Researcher: The target is a DUF86 domain-containing protein from Pseudomonadota, with this sequence: MQPEARNPAYLWDMLQAAREVEAMLEDHDLPAFLANRVLLLATERSVEIIGEAARRVSTSYRDAHPEIPWRKIIGQRNILTHEYGQIDHELLYKTVAEDIPVLIMQIQDLLPPLEGES

The starting design is a 66-residue minibinder: MSREELERRFIELLERILEEVKEKADKKYHDAYFTGHGALEEAETDEELMEAKRHIKEEYRRLKAQ

Computed backbone of the complex, before any changes:
């Protein structure tokens, strides 16, 4: 079949969720993040969406784009799907703050510009 | 050895790495931990699972030696 025909949609899902979580964290340091349960849950969900979309990108596409850390991104999702246990929120914050801005740039380079972007 | 036992042993290794992440707040263990979980999920055969575990174990040992 042609799983590659769906790759752009998965990449858009990753980009959208990444931009949303970056915007949500823009004004929050670690203590502010830890004190905001709504933000914690929204961030966990965003990372889950990113990882699930990454898992659905075809392996051939992932092999052609090794600059994106596919297995790390997928693994981050797994940690957060154990949300009933001991989710390390400091690790979550560090992951998002350090890795998401880079991921946004990497995915933007792979996708056509959105309408109205300059 | 069953697939379940192989997975359990891989998870034990990943939990050991997680302890280092929490104790040292060190991104290199952080990256190894998440990469290992991704590899665990994607391994389709027992051979792939054992290879993924060997790679992560070697990476962990390398990180500890620094």
């Amino acid at each position: 079949m042609q799983p590659e025909a769906r790759n752009p949609a998965y990449l858009w899902d990753m980009l959208q969720a990444a931009r949303e979580v970056e915007a949500m964290l823009e004004d929050h340091d670690l203590p502010a993040f830890l004190a905001n349960r709504v933000l914690l849950l929204a961030t966990e969900r965003s990372v889950e969406i990113i990882g699930e979309a990454a898992r659905r990108v075809s392996t051939s596409y992932r092999d052609a784009h090794p600059e994106i850390p596919w297995r790390k991104i997928i693994g981050q999702r797994n940690i957060l799907t154990h949300e009933y246990g001991q989710i390390d929120h400091e690790l979550l914050y560090k992951t998002v703050a350090e890795d998401i801005p880079v991921l946004i740039m990497q995915i933007q380079d792979l996708l056509p510009p959105l309408e109205g972007e300059s | 050895m069953s697939r379940e036992e192989l997975e359990r042993r891989f998870i034990e290794l990943l939990e050991r790495i997680l302890e280092e992440v929490k104790e040292k707040a060190d991104k290199k263990y952080h990256d190894a931990y998440f990469t290992g979980h991704g590899a665990l999920e994607e391994a389709e055969t027992d051979e792939e699972l054992m290879e993924a575990k060997r790679h992560i174990k070697e990476e962990y040992r390398r990180l500890k030696a620094q």

Where do they meet?

Modeller: Every structure and binding outcome here is computed, not measured. The binder's second helix lies across a mostly helical site. The target offers a basic patch of R55, R62, R71 and R77, hydrophobic surface at I74, I79 and L91, and an acidic pair, E98 and D99, near K72 and K94.

Researcher: Does the candidate with K to R at position 22 and E to N at position 42 bind better than the start?

Modeller: No, predicted binding declines sharply. In the start, binder K22 on the first helix grazes target Q86, while binder E42 on the second forms salt bridges with target R62 and R71. The candidate has no reliable placement, and the effects of its replacements can't be separated.

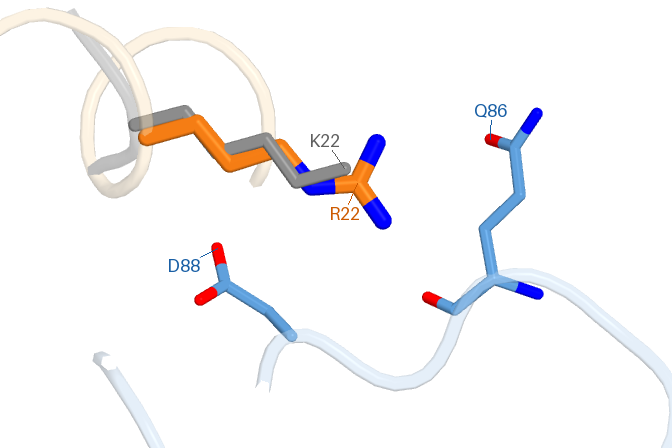
K to R at position 22 is overlaid on the earlier pose near target Q86 and D88, with the old side chain gray, the new one orange and target residues blue. The close-ups each come from a single predicted structure, whose polar contacts are dashed; a bond that most other predictions lack is treated as absent in the text.

Researcher: What's the verdict on E to K at position 42 alone?

Modeller: Unfavorable: much weaker predicted binding, with no dependable pose. Lysine puts a positive charge where glutamate pairs with target R62 and R71, so repulsion is a likely cause.

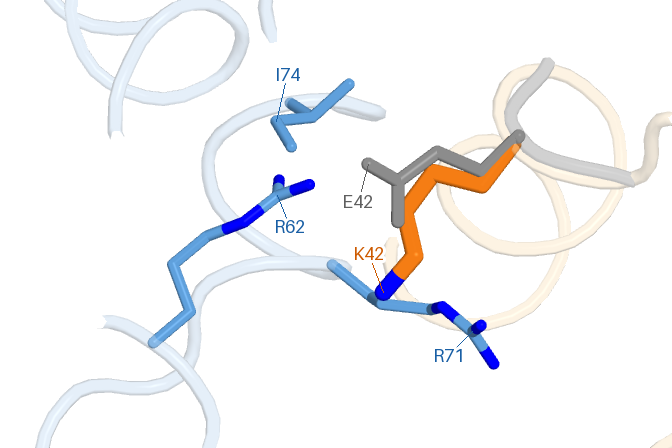
E to K at position 42 is overlaid on the earlier pose beside target R62, R71 and I74.

Researcher: Any penalty from F to R at position 34?

Modeller: Yes, a heavy predicted penalty. Binder F34, midway along the second helix, rests against target K72, Q76, I79 and L91. With arginine, no convincing complex emerges, probably because a charged group suits this largely nonpolar contact poorly.

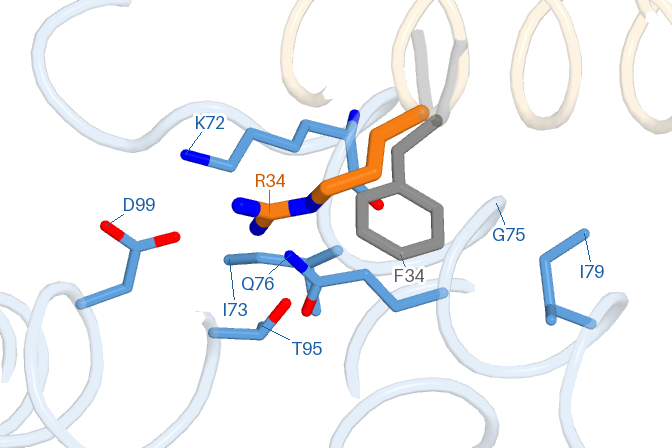
F to R at position 34 is overlaid on the earlier pose among target K72, Q76, I79 and T95.

Researcher: Is binding lost with T to S at position 45?

Modeller: No, it's predicted to be preserved. Neither side chain at this loop position makes lasting contact with the target. The start remains the best design so far.

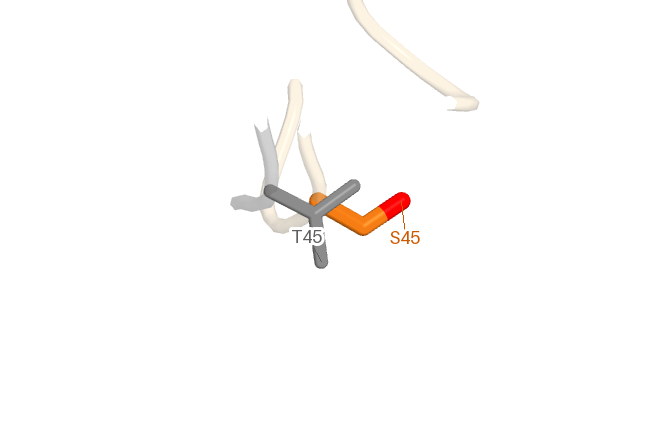
T to S at position 45 is shown, with no target residue close enough to draw.

Researcher: What affinity change is expected from H to V at position 30 with H to A at position 37?

Modeller: A predicted increase, making this the best design so far. Both sit on the second helix. Binder V30 keeps the histidine's contact with target L91, while A37 gives up packing against target I79 and only brushes G75 and N78. Binder F34 also gains target T95. This candidate alone can't say which replacement helps.

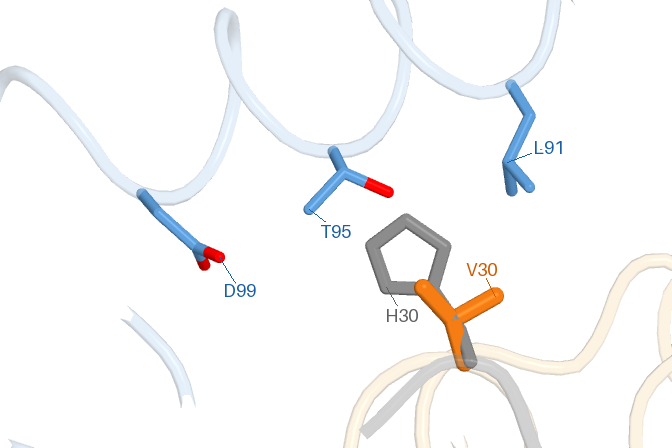
H to V at position 30 is shown near target L91, T95 and D99.

Researcher: Does going back, with A to H at position 37, make the binder less sticky?

Modeller: No, it's modelled as about equally sticky. Histidine reaches target G75, I79 and Y84 without evident benefit, which points to binder V30 as the source of the previous gain. Binder A37 stays.

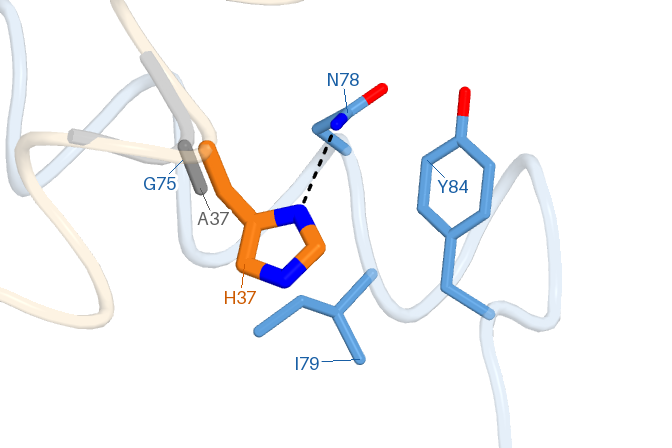
A to H at position 37 is shown beside target G75, N78, I79 and Y84.

Researcher: Does V to F at position 30 improve on the best design so far?

Modeller: No, predicted binding is on a par. The ring adds target I87 and T95 to the L91 contact, and binder K27 and T35 gain some packing. However, binder F34 loses target K72, L91 and T95, so the two rings may compete for one surface.

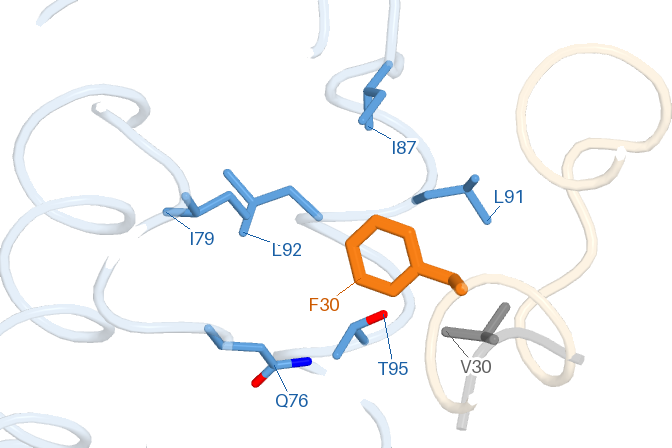
V to F at position 30 is shown among target I79, I87, L91 and T95.

Researcher: What's the verdict on K to H at position 22 with E to Q at position 42?

Modeller: Unfavorable: weaker predicted binding. Binder H22 gains a hydrogen bond to target D88, where lysine has no stable partner. Binder Q42 lies against target I74 but loses the salt bridge to R62. That loss may outweigh the gains, though neither replacement is isolated.

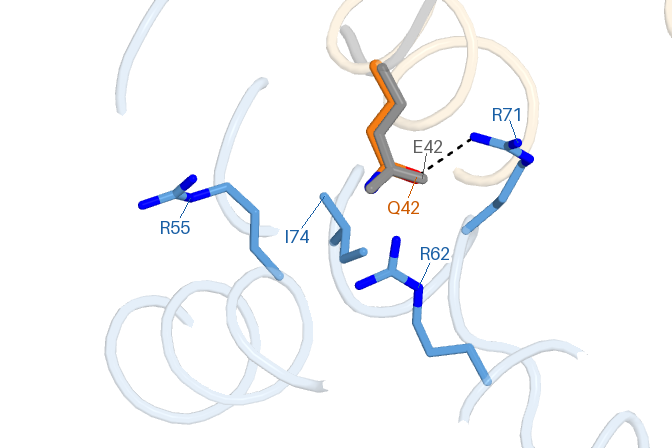
E to Q at position 42 is shown near target R55, R62, R71 and I74.

Researcher: Any penalty from V to I at position 30?

Modeller: None predicted, and no bonus either. Both branched side chains touch target L91, and an added contact between binder V21 and that leucine makes little difference. Valine stays.

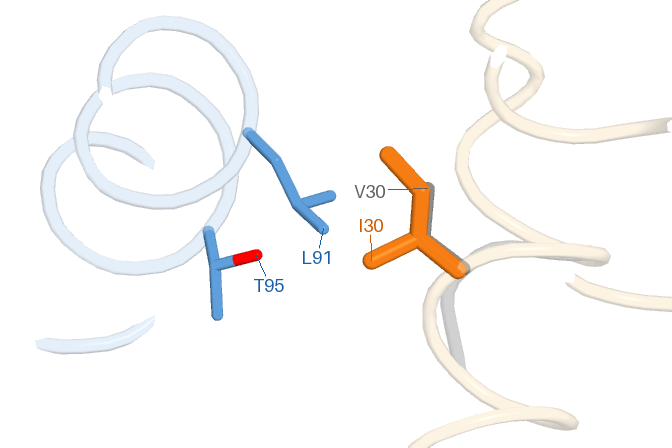
V to I at position 30 is shown beside target L91 and T95.

Researcher: Is binding lost with V to R at position 30?

Modeller: No, the prediction is a gain, and arginine is carried forward. It keeps the packing against target L91 and adds salt bridges to E98 and D99, although binder K27 loses contact with target E98. Its long hydrocarbon stem and charged tip seem to suit a spot where hydrophobic surface borders acids.

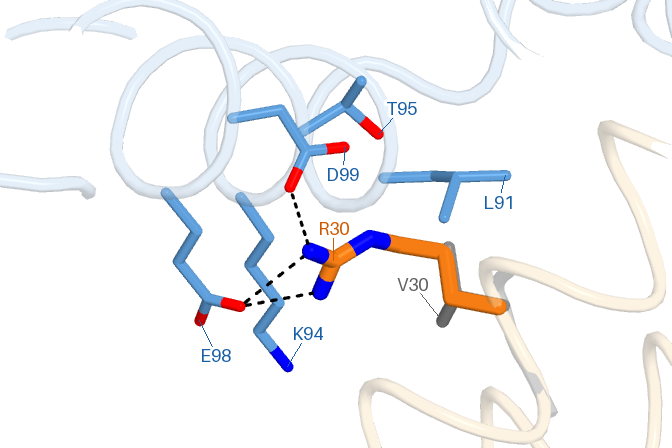
V to R at position 30 is shown with target L91, E98 and D99.

Researcher: What affinity change is expected from R to N at position 30?

Modeller: A predicted decrease. The shorter, neutral asparagine hydrogen-bonds to target K72 and T95, which apparently doesn't repay losing the packing against L91 and the salt bridges to E98 and D99.

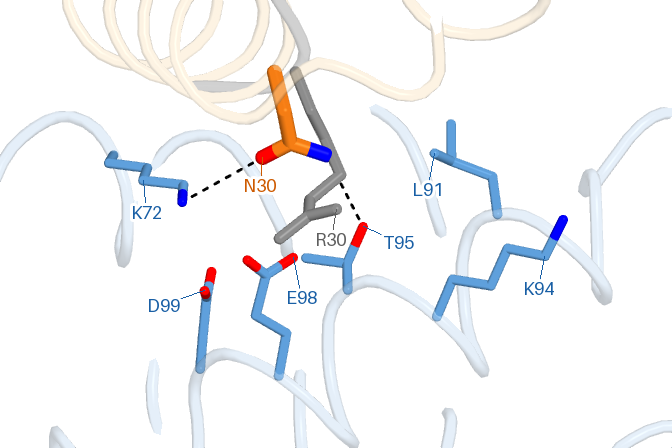
R to N at position 30 is shown near target K72, L91, T95, E98 and D99.

Researcher: Does T to D at position 35 make the binder less sticky?

Modeller: Yes, less sticky in the prediction. Threonine on the second helix only skims target R71 and K72. Aspartate forms a salt bridge with R71, but binder A39 loses its contact with that arginine. The new pairing may draw it out of a better arrangement.

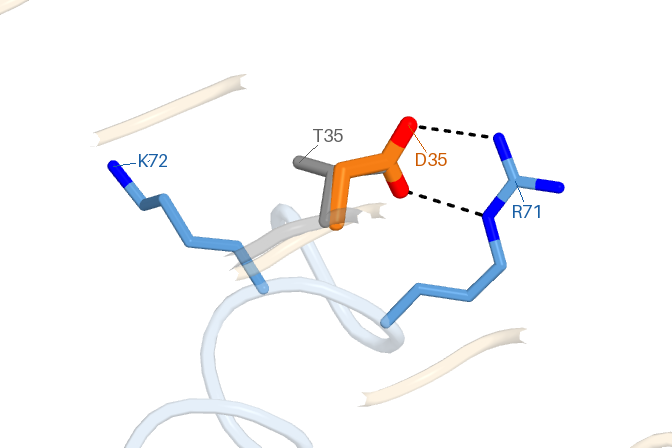
T to D at position 35 is shown beside target R71 and K72.

Researcher: Does L to V at position 14 improve binding?

Modeller: No, predicted binding falls steeply, with no trustworthy pose. Binder L14, on the first helix, has no consistent target contact, so the interface doesn't explain this. Valine is smaller and less suited to helices, and may unsettle the binder's own fold.

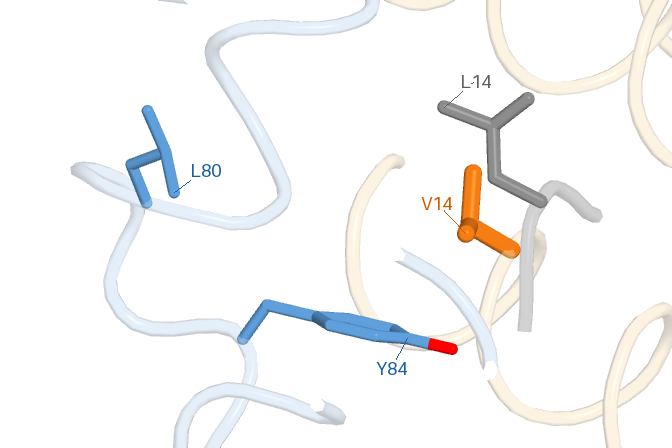
L to V at position 14 is overlaid on the earlier pose, with target L80 and Y84.

Researcher: What's the verdict on A to E at position 25 with E to D at position 41?

Modeller: Favorable: stronger predicted binding, and both are kept. In the binder's loop, E25 turns a glancing contact with target K94 into a salt bridge, despite target E90 nearby. On the second helix, binder D41 retains the salt bridge to target R77 but drops a hydrogen bond to N78. Neither can take the credit alone.

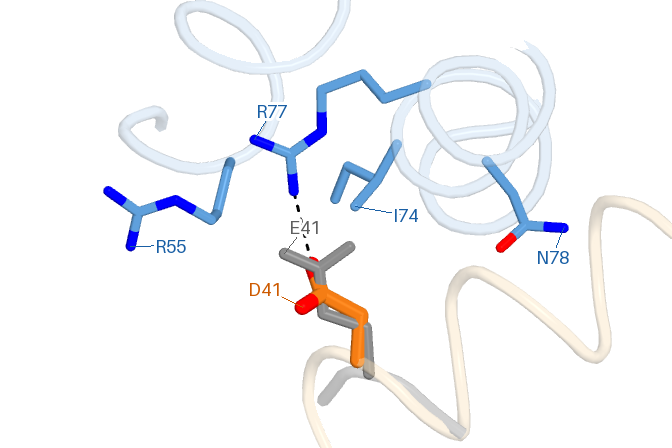
E to D at position 41 is shown near target R55, I74, R77 and N78.

Researcher: Any penalty from E to I at position 42?

Modeller: None; it's a predicted bonus, giving a new best design so far. Isoleucine gives up the salt bridges to target R62 and R71 and nestles against R71 and I74, while binder D41 also gains target I74. Nonpolar packing seems to outweigh the lost charge pairs, which also include binder K22 with target D88 and binder R30 with target D99.

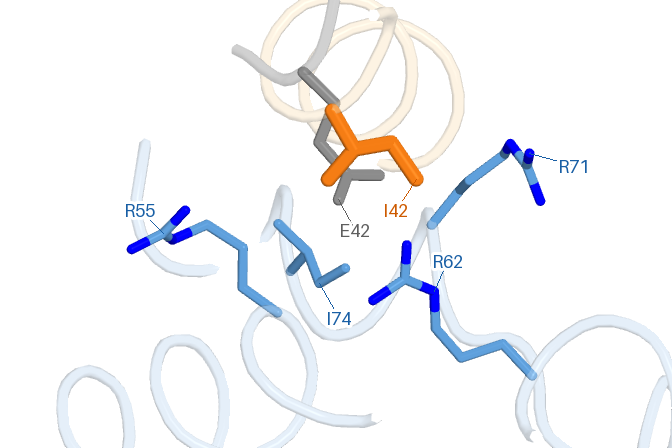
E to I at position 42 is shown beside target R62, R71 and I74.

Researcher: Is binding lost with D to Y at position 41?

Modeller: Yes, predicted binding declines greatly. Tyrosine lies against target R55, I74 and R77 but can't keep aspartate's salt bridge to R77. The missing charge, the added bulk or both may be responsible.

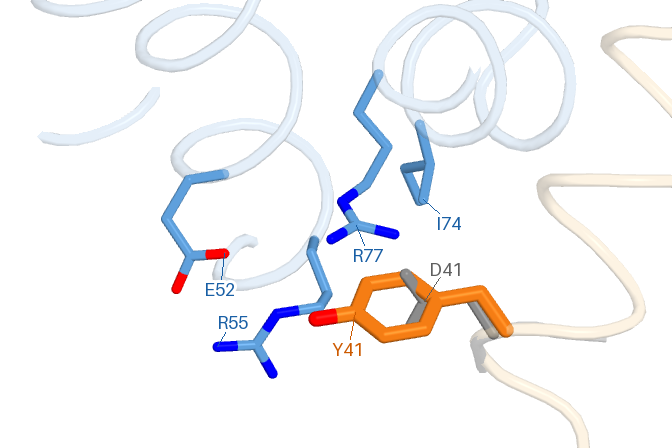
D to Y at position 41 is shown among target E52, R55, I74 and R77.

Researcher: What affinity change is expected from R to Y at position 30?

Modeller: A large predicted decrease. Tyrosine still touches target L91 but loses the salt bridge to E98. Binder L18 and Y33 pick up target Y84, and binder A37 leaves target N78, so a shifted fit may compound the lost charge.

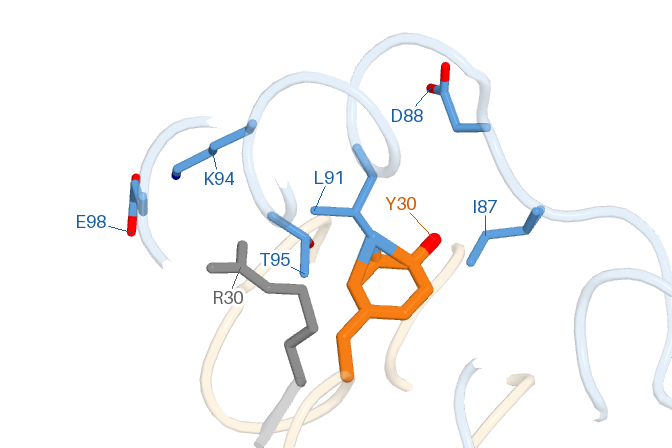
R to Y at position 30 is shown near target I87, L91, T95 and E98.

Researcher: Is the binder less sticky with F to L at position 34 and I to F at position 42?

Modeller: Yes, far less sticky as modelled. Binder L34 keeps target K72, Q76 and I79 but loses G75, L91 and T95. Binder F42 meets target R62 instead of R71 and I74. Either change could be costly, and a restored salt bridge from binder R30 to target D99 doesn't compensate.

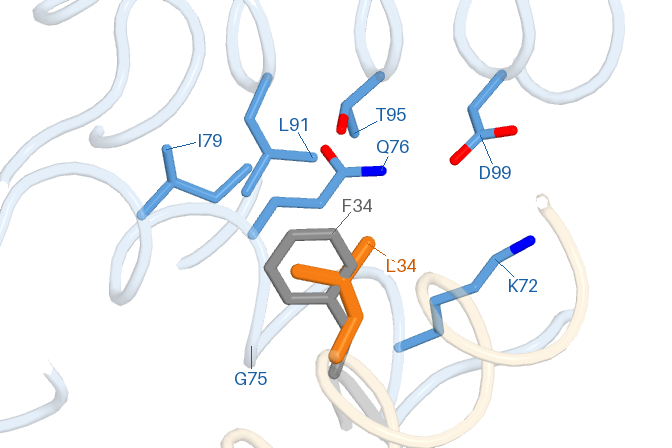
F to L at position 34 is shown among target K72, Q76, I79, L91 and T95.

Researcher: Does Y to N at position 33 with I to W at position 42 improve binding?

Modeller: No, predicted binding is far weaker, and the candidate can't be placed reliably. Binder Y33, on the second helix, otherwise leans on target N78, and binder I42 on target R71 and I74. Losing the tyrosine ring or crowding in tryptophan could each be the cause.

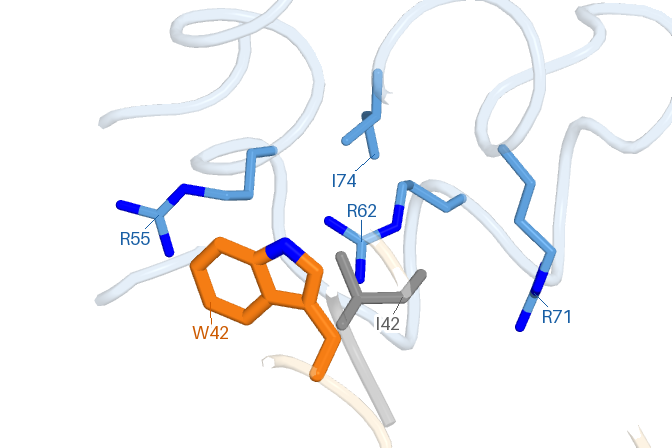
I to W at position 42 is overlaid on the earlier pose near target R55, R62, R71 and I74.

Researcher: Which design is best overall?

Modeller: The one with E25, R30, A37, D41 and I42. It has a confidently modelled interface and is predicted to bind far better than the start: MSREELERRFIELLERILEEVKEKEDKKYRDAYFTGAGALDIAETDEELMEAKRHIKEEYRRLKAQ

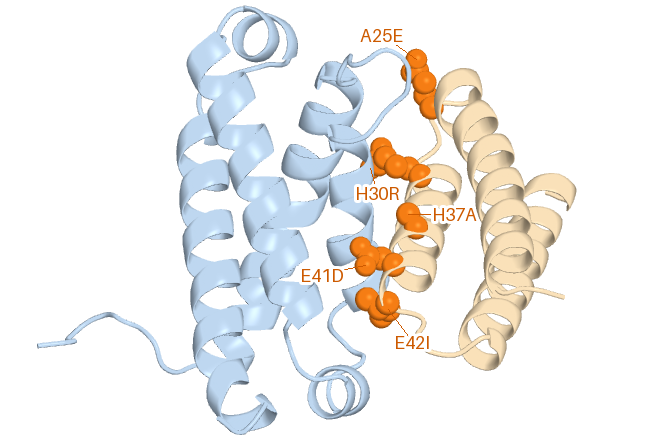
The whole final complex is shown with the target pale blue, the binder pale orange and side chains that differ from the start as orange spheres.

Researcher: What does this target want from a binder?

Modeller: The predictions favor a helix with phenylalanine at position 34, set against target K72, Q76, I79 and L91. At position 30 they favor arginine, which spans target L91 and E98. Position 41 suits an acid facing target R77, and position 42 suits isoleucine against target R71 and I74, even over a salt-bridging glutamate. Glutamate at position 25 may help through target K94, though its gain comes paired with binder D41. Positions 37 and 45 tolerate the alternatives tried.

On the binder, the predictions argue against lysine at 42, arginine at 34, tyrosine at 30 or 41, asparagine at 30 and aspartate at 35. Large aromatics at 42 are suspect, but appear only alongside other replacements. They also favor keeping binder L14, which may support the fold that presents the interface.